# Editing a minibinder against BirA from Planctomycetia

The chemical problem at this site on the bifunctional ligase/repressor BirA was one of mixed character. Nonpolar side chains lay among hydroxyl groups and arginines, so a binder had to cover the greasy parts without stranding polar groups away from water.

Target sequence: MPYERSYEIEQRLKAVLRCIATGSYSTPQIAEELGVSVPTVSRNVLALRERGHAIRSEKRGDGWRYVLEGTTGAEKDTPQPRKGAHA

Starting 90-residue minibinder: SKEEERELLESFAYFKEEFEMRKDYFPEVKEMVKAIEKVNTYDLKSVERFKKELLKIMKRVEEPDVGQMFALFEYVVSKIIEYRRRELAQ

Structure prediction before any mutation:
């Protein structure tokens, strides 16, 4: 099957989404947790937004973070994690 | 290590391009591009001065996605400074 790269990309996207949904990671901490570069996280967030995840940037008291506002993305085939509905 | 340095400089280059693409849309990004043109990422003192300028510009950023881009870049710049400090300590 020609989709093995696709599987790896999907797993990374899911991992980034989980870190954002958890809400306890700064973006650099996401990169460290997943063993990827900061640009890779940046590109993955863009891909998640393209897939309909409502991810925005928010200024917090100690810096900027990604925040998941919910699961109301137009593409419903990846609507979870459930915690995104509470952002 | 040489791999760490390479990855940090590649990350720096990535954000340099991201800023270049947006410089005509956000005045803070244009300021950042001008500062990037002057930095020597191999010279600790140059990068330290650059970080001070980055932080000054970043305080004025209001657009959330631009602010996030600055914050990610600031992290990369900080790691470059840490790397250069380790080099000098040897």
């Amino acid at each position: 099957m020609p989709y093995e790269r696709s599987y790896e990309i999907e797993q990374r996207l899911k991992a980034v989404l989980r870190c954002i949904a958890t809400g306890s990671y700064s973006t650099p901490q996401i990169a460290e947790e997943l063993g990827v570069s900061v640009p890779t996280v940046s590109r993955n967030v863009l891909a998640l937004r393209e897939r309909g995840h409502a991810i925005r940037s928010e200024k917090r008291g100690d810096g900027w973070r990604y925040v998941l506002e919910g699961t109301t993305g137009a593409e419903k085939d990846t609507p979870q994690p459930r915690k995104g509905a509470h952002a | 290590s040489k791999e760490e340095e390479r990855e940090l400089l590649e990350s720096f280059a990535y954000f340099k391009e991201e800023f270049e693409m947006r410089k005509d849309y956000f005045p803070e990004v244009k300021e950042m591009v001008k500062a990037i043109e002057k930095v020597n990422t191999y010279d600790l003192k140059s990068v330290e001065r650059f970080k001070k300028e980055l932080l000054k510009i970043m305080k004025r950023v209001e657009e959330p996605d631009v602010g996030q881009m600055f914050a990610l870049f600031e992290y990369v710049v900080s790691k470059i400074i840490e790397y250069r400090r380790r080099e000098l300590a040897q």

All structures were computed, and every effect on binding was a judgement from a predicted interface, not a measurement.

In the starting model, the binder's first helix lay against the target helix bearing V38, P39, S42 and R43. Its fourth helix ran from the target's R49 and the strands carrying S57, W64 and Y66 across to T27 and P28. Each step was made on, and compared with, the best design up to that point, called the current lead.

## 1. L72D

L72D, in the binder's fourth helix, increased predicted affinity greatly and was carried forward. Leucine had packed against the target's T27 and V38. Aspartate gave up V38 but hydrogen-bonded to T27, suggesting that this threonine was better served by a polar partner. The binder's Q68 also gained a hydrogen bond to target S57, and its P64 reached target W64.

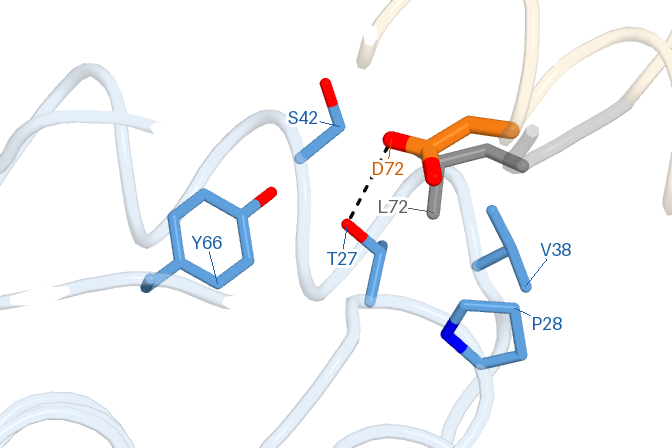
L72D beside target T27, P28, V38 and Y66, with the old side chain gray, the new one orange and target residues blue. Each close-up shows one of several predicted models, with close polar atoms joined by dashes; some don't hold up in repeat predictions, and the text doesn't count them.

## 2. Q68H

With Q68H, one turn earlier, predicted affinity increased, giving a new lead. Histidine kept glutamine's hydrogen bonds to target T27 and S57 and its packing on S57, W64 and Y66, and also lay against R65. A flat, rigid ring may have filled this spot better, although the binder's P64 lost touch with target S57.

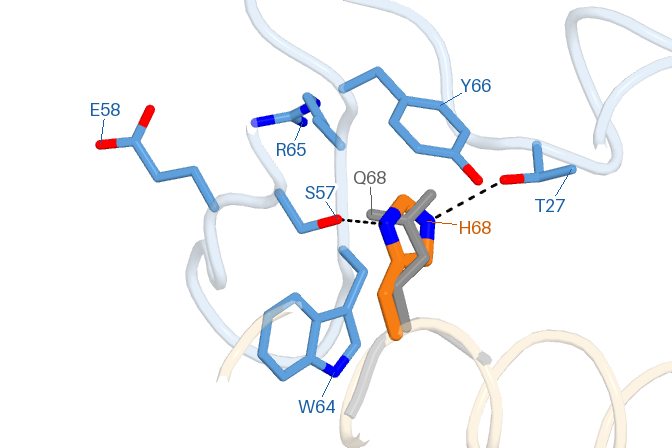
Q68H with target T27, S57, W64, R65 and Y66.

## 3. S11D

S11D, in the first helix, left predicted affinity essentially unchanged and was not kept. Aspartate rested on target P39 as serine had, with no evident partner for its charge. The binder's F15 picked up contact with P39, to no clear benefit.

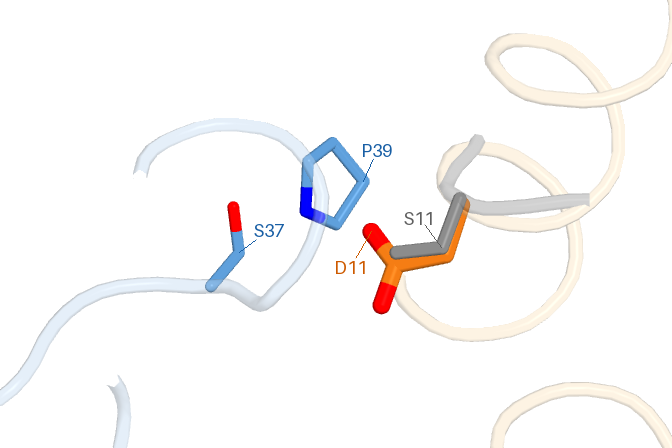
S11D near target S37 and P39.

## 4. M69R

Predicted affinity decreased with M69R in the fourth helix, so the lead stood. Methionine had made no lasting contact with the target. Arginine brought a positive charge close to target R49, and in this pose repulsion was a plausible cost.

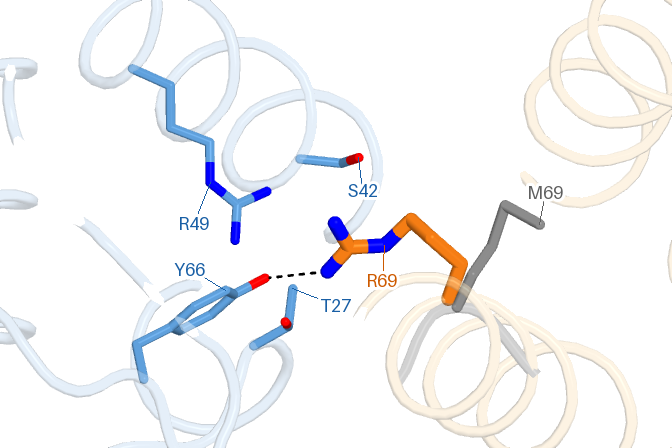
M69R with target T27, S42, R49 and Y66.

## 5. Y75F

Y75F made little difference to predicted affinity and was set aside. Both rings packed against the target's P28 and V38 from the fourth helix, suggesting that the nonpolar ring did the work and the hydroxyl was dispensable.

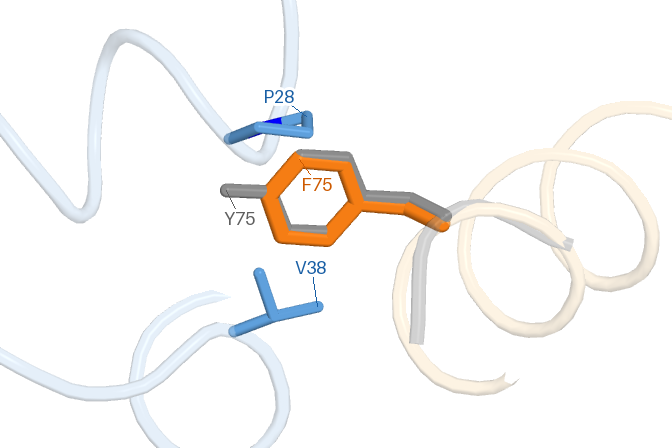
Y75F beside target P28 and V38.

## 6. S11D, M69R and K79Q

Together, S11D, M69R and K79Q decreased predicted affinity and were dropped. The binder's D11 still touched target P39, and position 79 had no stable target contact before or after. Its R69 again sat near target R49, so the result resembled step 4 and may have shared its cause.

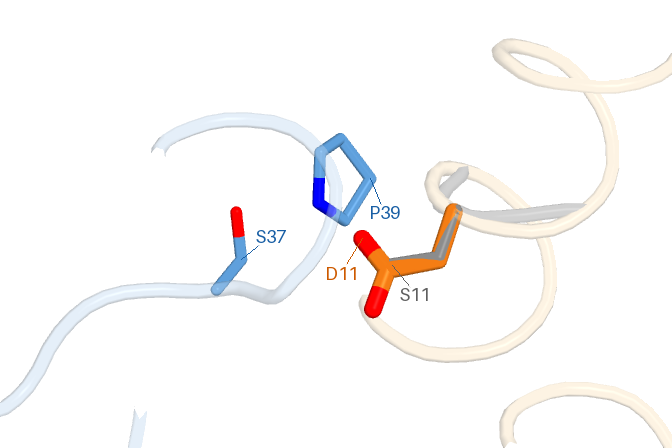
S11D near target S37 and P39, with the old binder laid onto the new pose.

## 7. P64Q, D65E and A71V

A large decrease in predicted affinity followed the fourth-helix edits P64Q, D65E and A71V, which were discarded. In the lead, the binder's P64 and A71 packed on target W64, while its D65 formed a salt bridge with target R49 and a hydrogen bond with S57. The variant could not be placed reliably on the target. Larger side chains may have disturbed this close fit, but no single edit could be blamed.

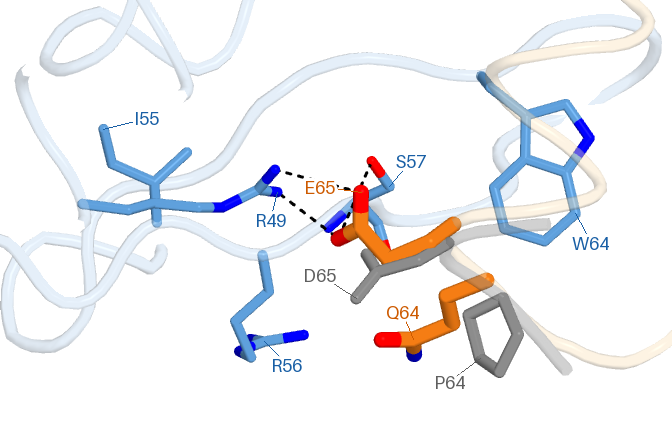
P64Q and D65E with target R49, S57 and W64.

## 8. H68T

H68T decreased predicted affinity, and histidine stayed. Threonine kept the hydrogen bond to target S57 and the packing on W64 and Y66, but lost the bond to T27 and the packing on S57 and R65. It was probably too short to span the site. A hydrogen bond gained between binder Y75 and target E32 did not compensate.

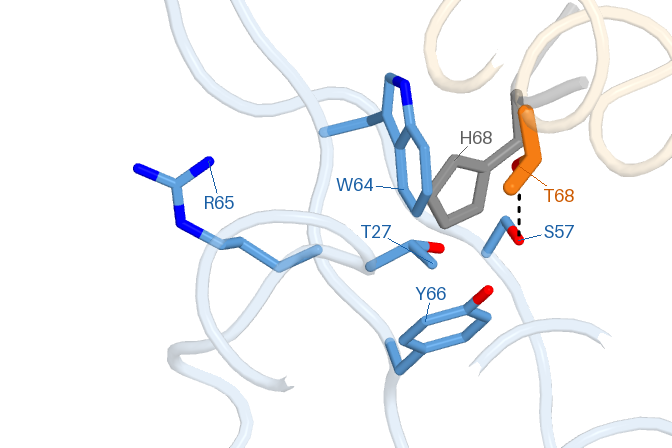
H68T with target T27, S57, W64, R65 and Y66.

## 9. K59A

Predicted affinity held steady with K59A, which was not adopted. Neither lysine nor alanine at this third-helix position engaged the target consistently, in keeping with a site outside the interface.

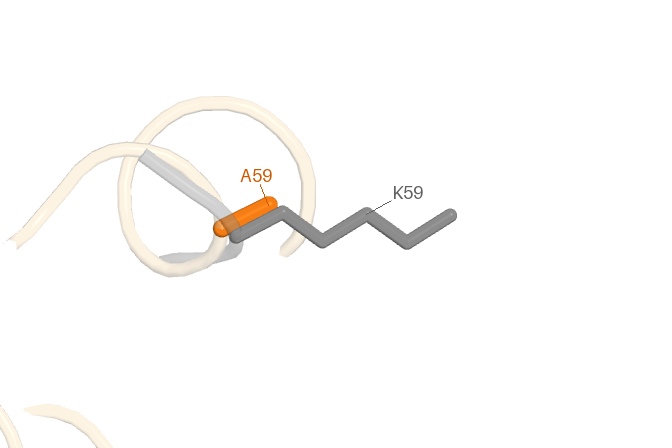
K59A, with no target residue close enough to be drawn.

## 10. H68E

H68E decreased predicted affinity sharply and was rejected. Glutamate hydrogen-bonded to target T27 and Y66, but lost histidine's bond to S57 and its packing on R65. Since the similarly sized glutamine had been tolerated, the cost of partly burying a negative charge was a likely contributor.

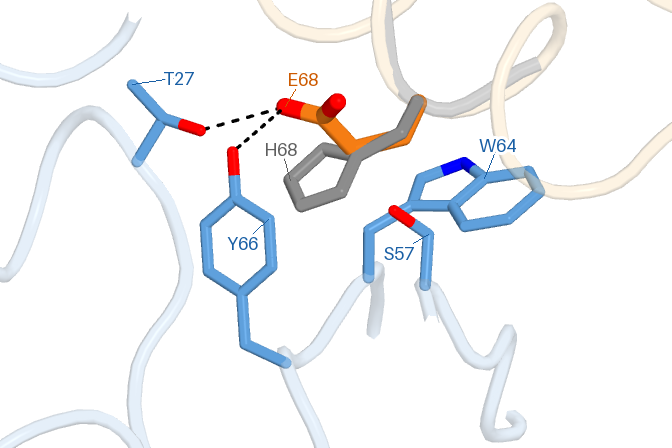
H68E with target T27, S57, W64 and Y66, with the old binder laid onto the new pose.

## 11. M69R, D72N and Y75F

Combining M69R, D72N and Y75F increased predicted affinity, and all three entered the current lead. The binder's N72 kept the hydrogen bond to target T27, added one to Y66 and packed on V38, while F75 packed as tyrosine had. Its R69 now bonded to the backbone of A87, the target's last residue, instead of crowding R49.

In the binder's first helix, R22 also bonded to that backbone, Y14 bonded to the backbone of target R43, and F15 met target P39. The neutral amide may have allowed a pose that suited arginine, but this step could not apportion the credit.

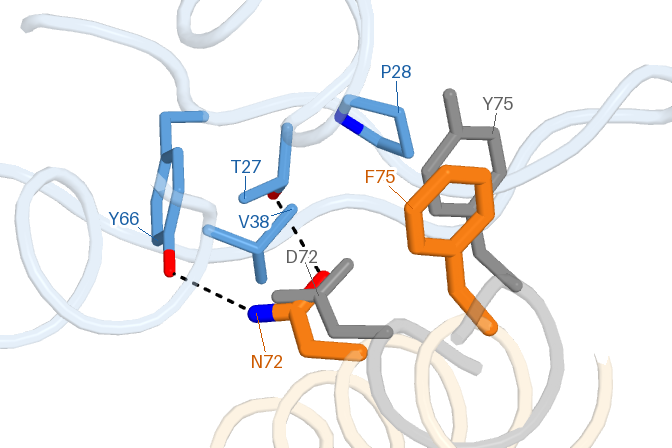
D72N and Y75F with target T27, P28, V38 and Y66.

## 12. N72G

Predicted affinity decreased with N72G, so asparagine was retained. Glycine only grazed target P28 and V38, and the hydrogen bonds from this position to T27 and Y66 vanished. The binder's D65 and H68 found new backbone partners, but its Y14, F15 and P64 each lost contact with part of the site. Glycine's flexibility may also have weakened the helix.

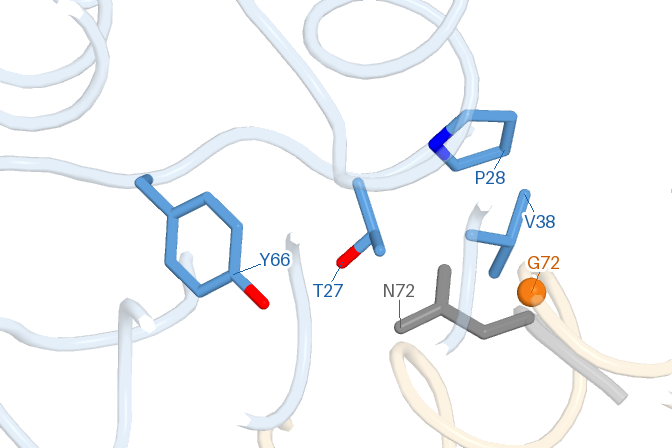
N72G with target T27, P28, V38 and Y66.

## 13. R69M

The reversion R69M decreased predicted affinity and was not kept. Methionine could not replace arginine's hydrogen bond to the backbone of target A87. The binder's R22 and Y25 also let go of the target's tail, and its Y14 lost the bond to the R43 backbone. Arginine therefore helped in this background, unlike in step 4, perhaps by holding the tail in place.

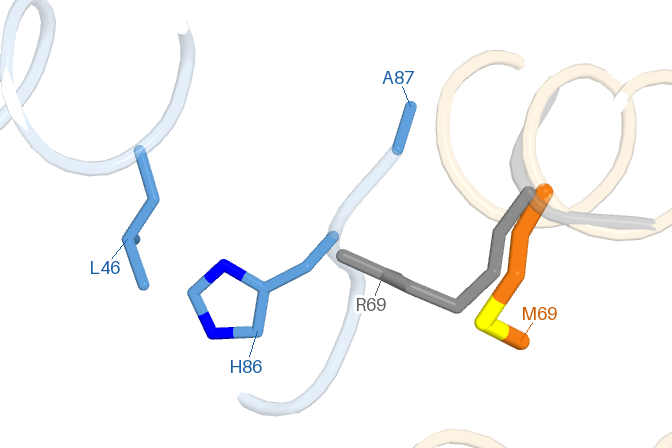
R69M near target L46, H86 and A87.

## 14. Y25K, F26L and A71M

Y25K, F26L and A71M brought a steep decrease in predicted affinity, leaving the lead in place. The binder's Y25, in the first helix, had packed on target H86, and F26, in the following loop, on H86 and A87. Neither replacement kept those contacts, while M71 touched target G63 as well as W64. Loss of the rings, added bulk at 71, or both could have been responsible.

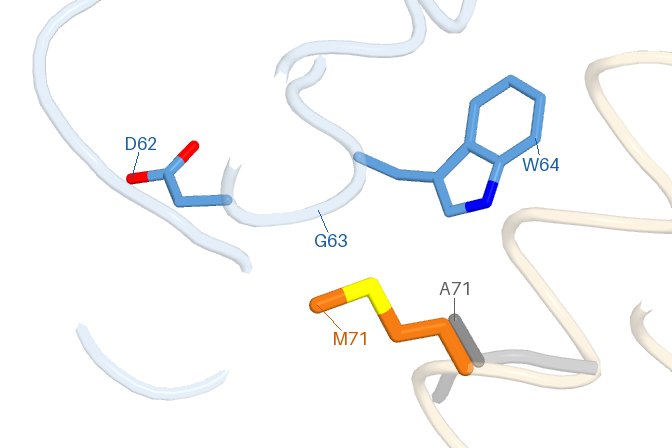
A71M with target D62, G63 and W64.

## 15. Y25K, E37K and N72D

Predicted affinity decreased greatly with Y25K, E37K and N72D, and none was kept. The binder's K25 again failed to hold target H86, and position 37, in the second helix, stayed out of steady contact. Its D72 bonded to target T27 but lost Y66 and V38. The first-helix contacts gained in step 11 also disappeared. This fitted a preference for asparagine at 72, although Y25K confounded the comparison.

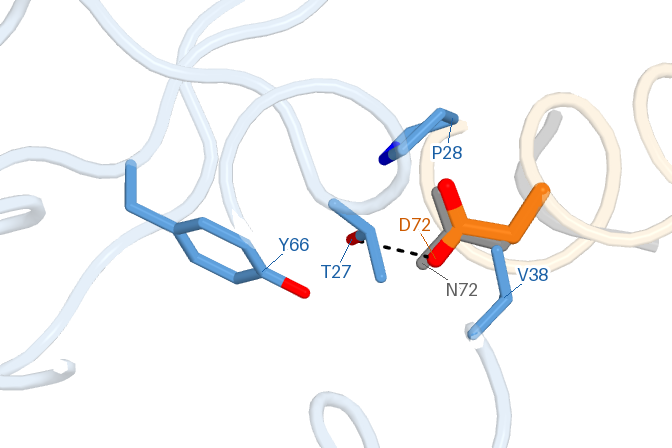
N72D with target T27, P28, V38 and Y66.

## 16. S11I, N72A and F75R

The set S11I, N72A and F75R decreased predicted affinity steeply and was discarded. No dependable pose emerged, so explanations rested on the lead's contacts. Alanine could not reproduce asparagine's bonds to target T27 and Y66, arginine put a charge where a ring had covered P28 and V38, and isoleucine added bulk beside P39. Their separate costs remained unknown.

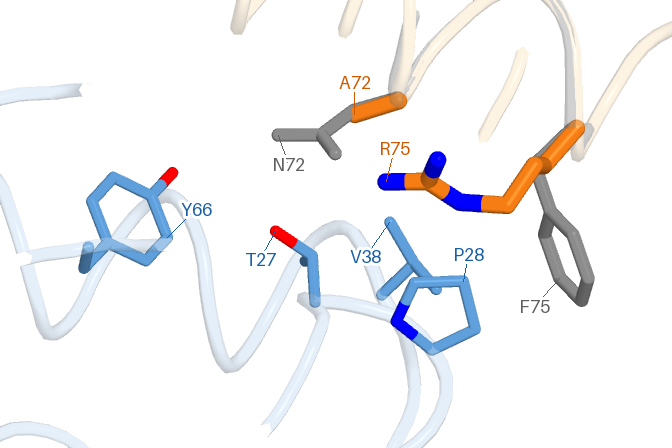
N72A and F75R with target T27, P28, V38 and Y66, with the variant laid onto the earlier design's pose.

## 17. Y14R

Y14R caused a large decrease in predicted affinity, and tyrosine stayed. From the first helix it had packed on target P39, S42 and R43 and hydrogen-bonded to S42 and the R43 backbone. The arginine variant had no convincing placement, plausibly because it removed the ring and brought a like charge toward R43.

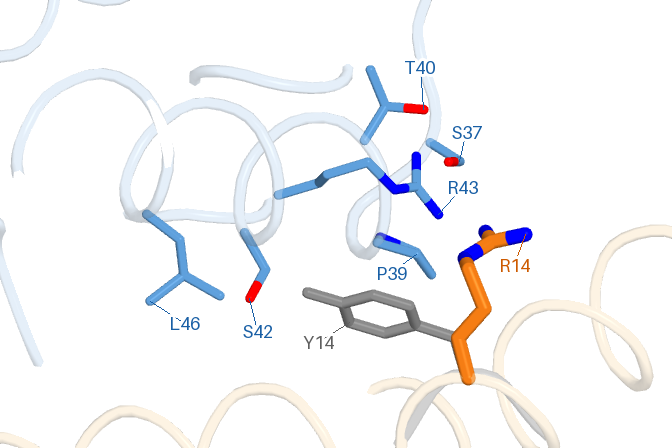
Y14R with target P39, S42, R43 and L46, with the variant laid onto the earlier design's pose.

## The final design and what the target favored

The best design came from step 11 and differed from the start by Q68H, M69R, L72N and Y75F. Its interface was modelled with confidence, and its predicted affinity was far higher than the starting design's.

Final sequence: SKEEERELLESFAYFKEEFEMRKDYFPEVKEMVKAIEKVNTYDLKSVERFKKELLKIMKRVEEPDVGHRFANFEFVVSKIIEYRRRELAQ

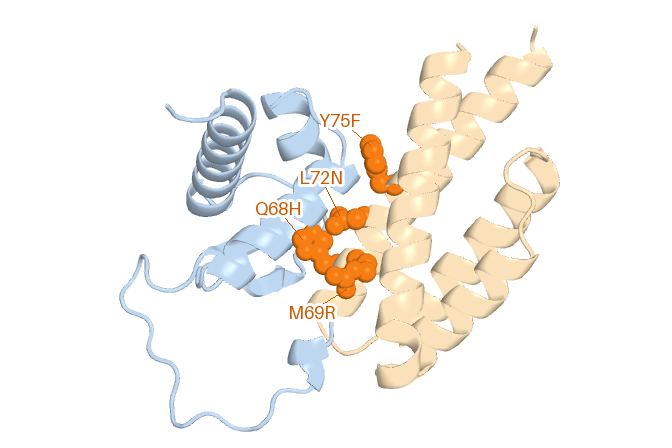
The whole final complex, with the target pale blue, the binder pale orange and side chains that differ from the start as orange spheres.

The predictions favored a polar center on the binder's fourth helix. Histidine at 68 bridged target T27 and S57 while packing along the strands, and asparagine at 72 linked target T27 and Y66. Aromatic rings flanked this center: binder Y14 on the target's P39–R43 helix, and phenylalanine or tyrosine at 75 over target P28 and V38.

Arginine at 69 was favored only in the design carrying N72 and F75, where it joined binder R22, Y25 and F26 at the target's tail. The binder's small P64 and A71 against target W64, and its D65 paired with target R49, also appeared worth preserving, although they, like Y25 and F26, were edited only in groups.

The predictions argued against threonine or glutamate at 68, leucine or glycine at 72, arginine at 14, and a positive charge left close to target R49 without a partner.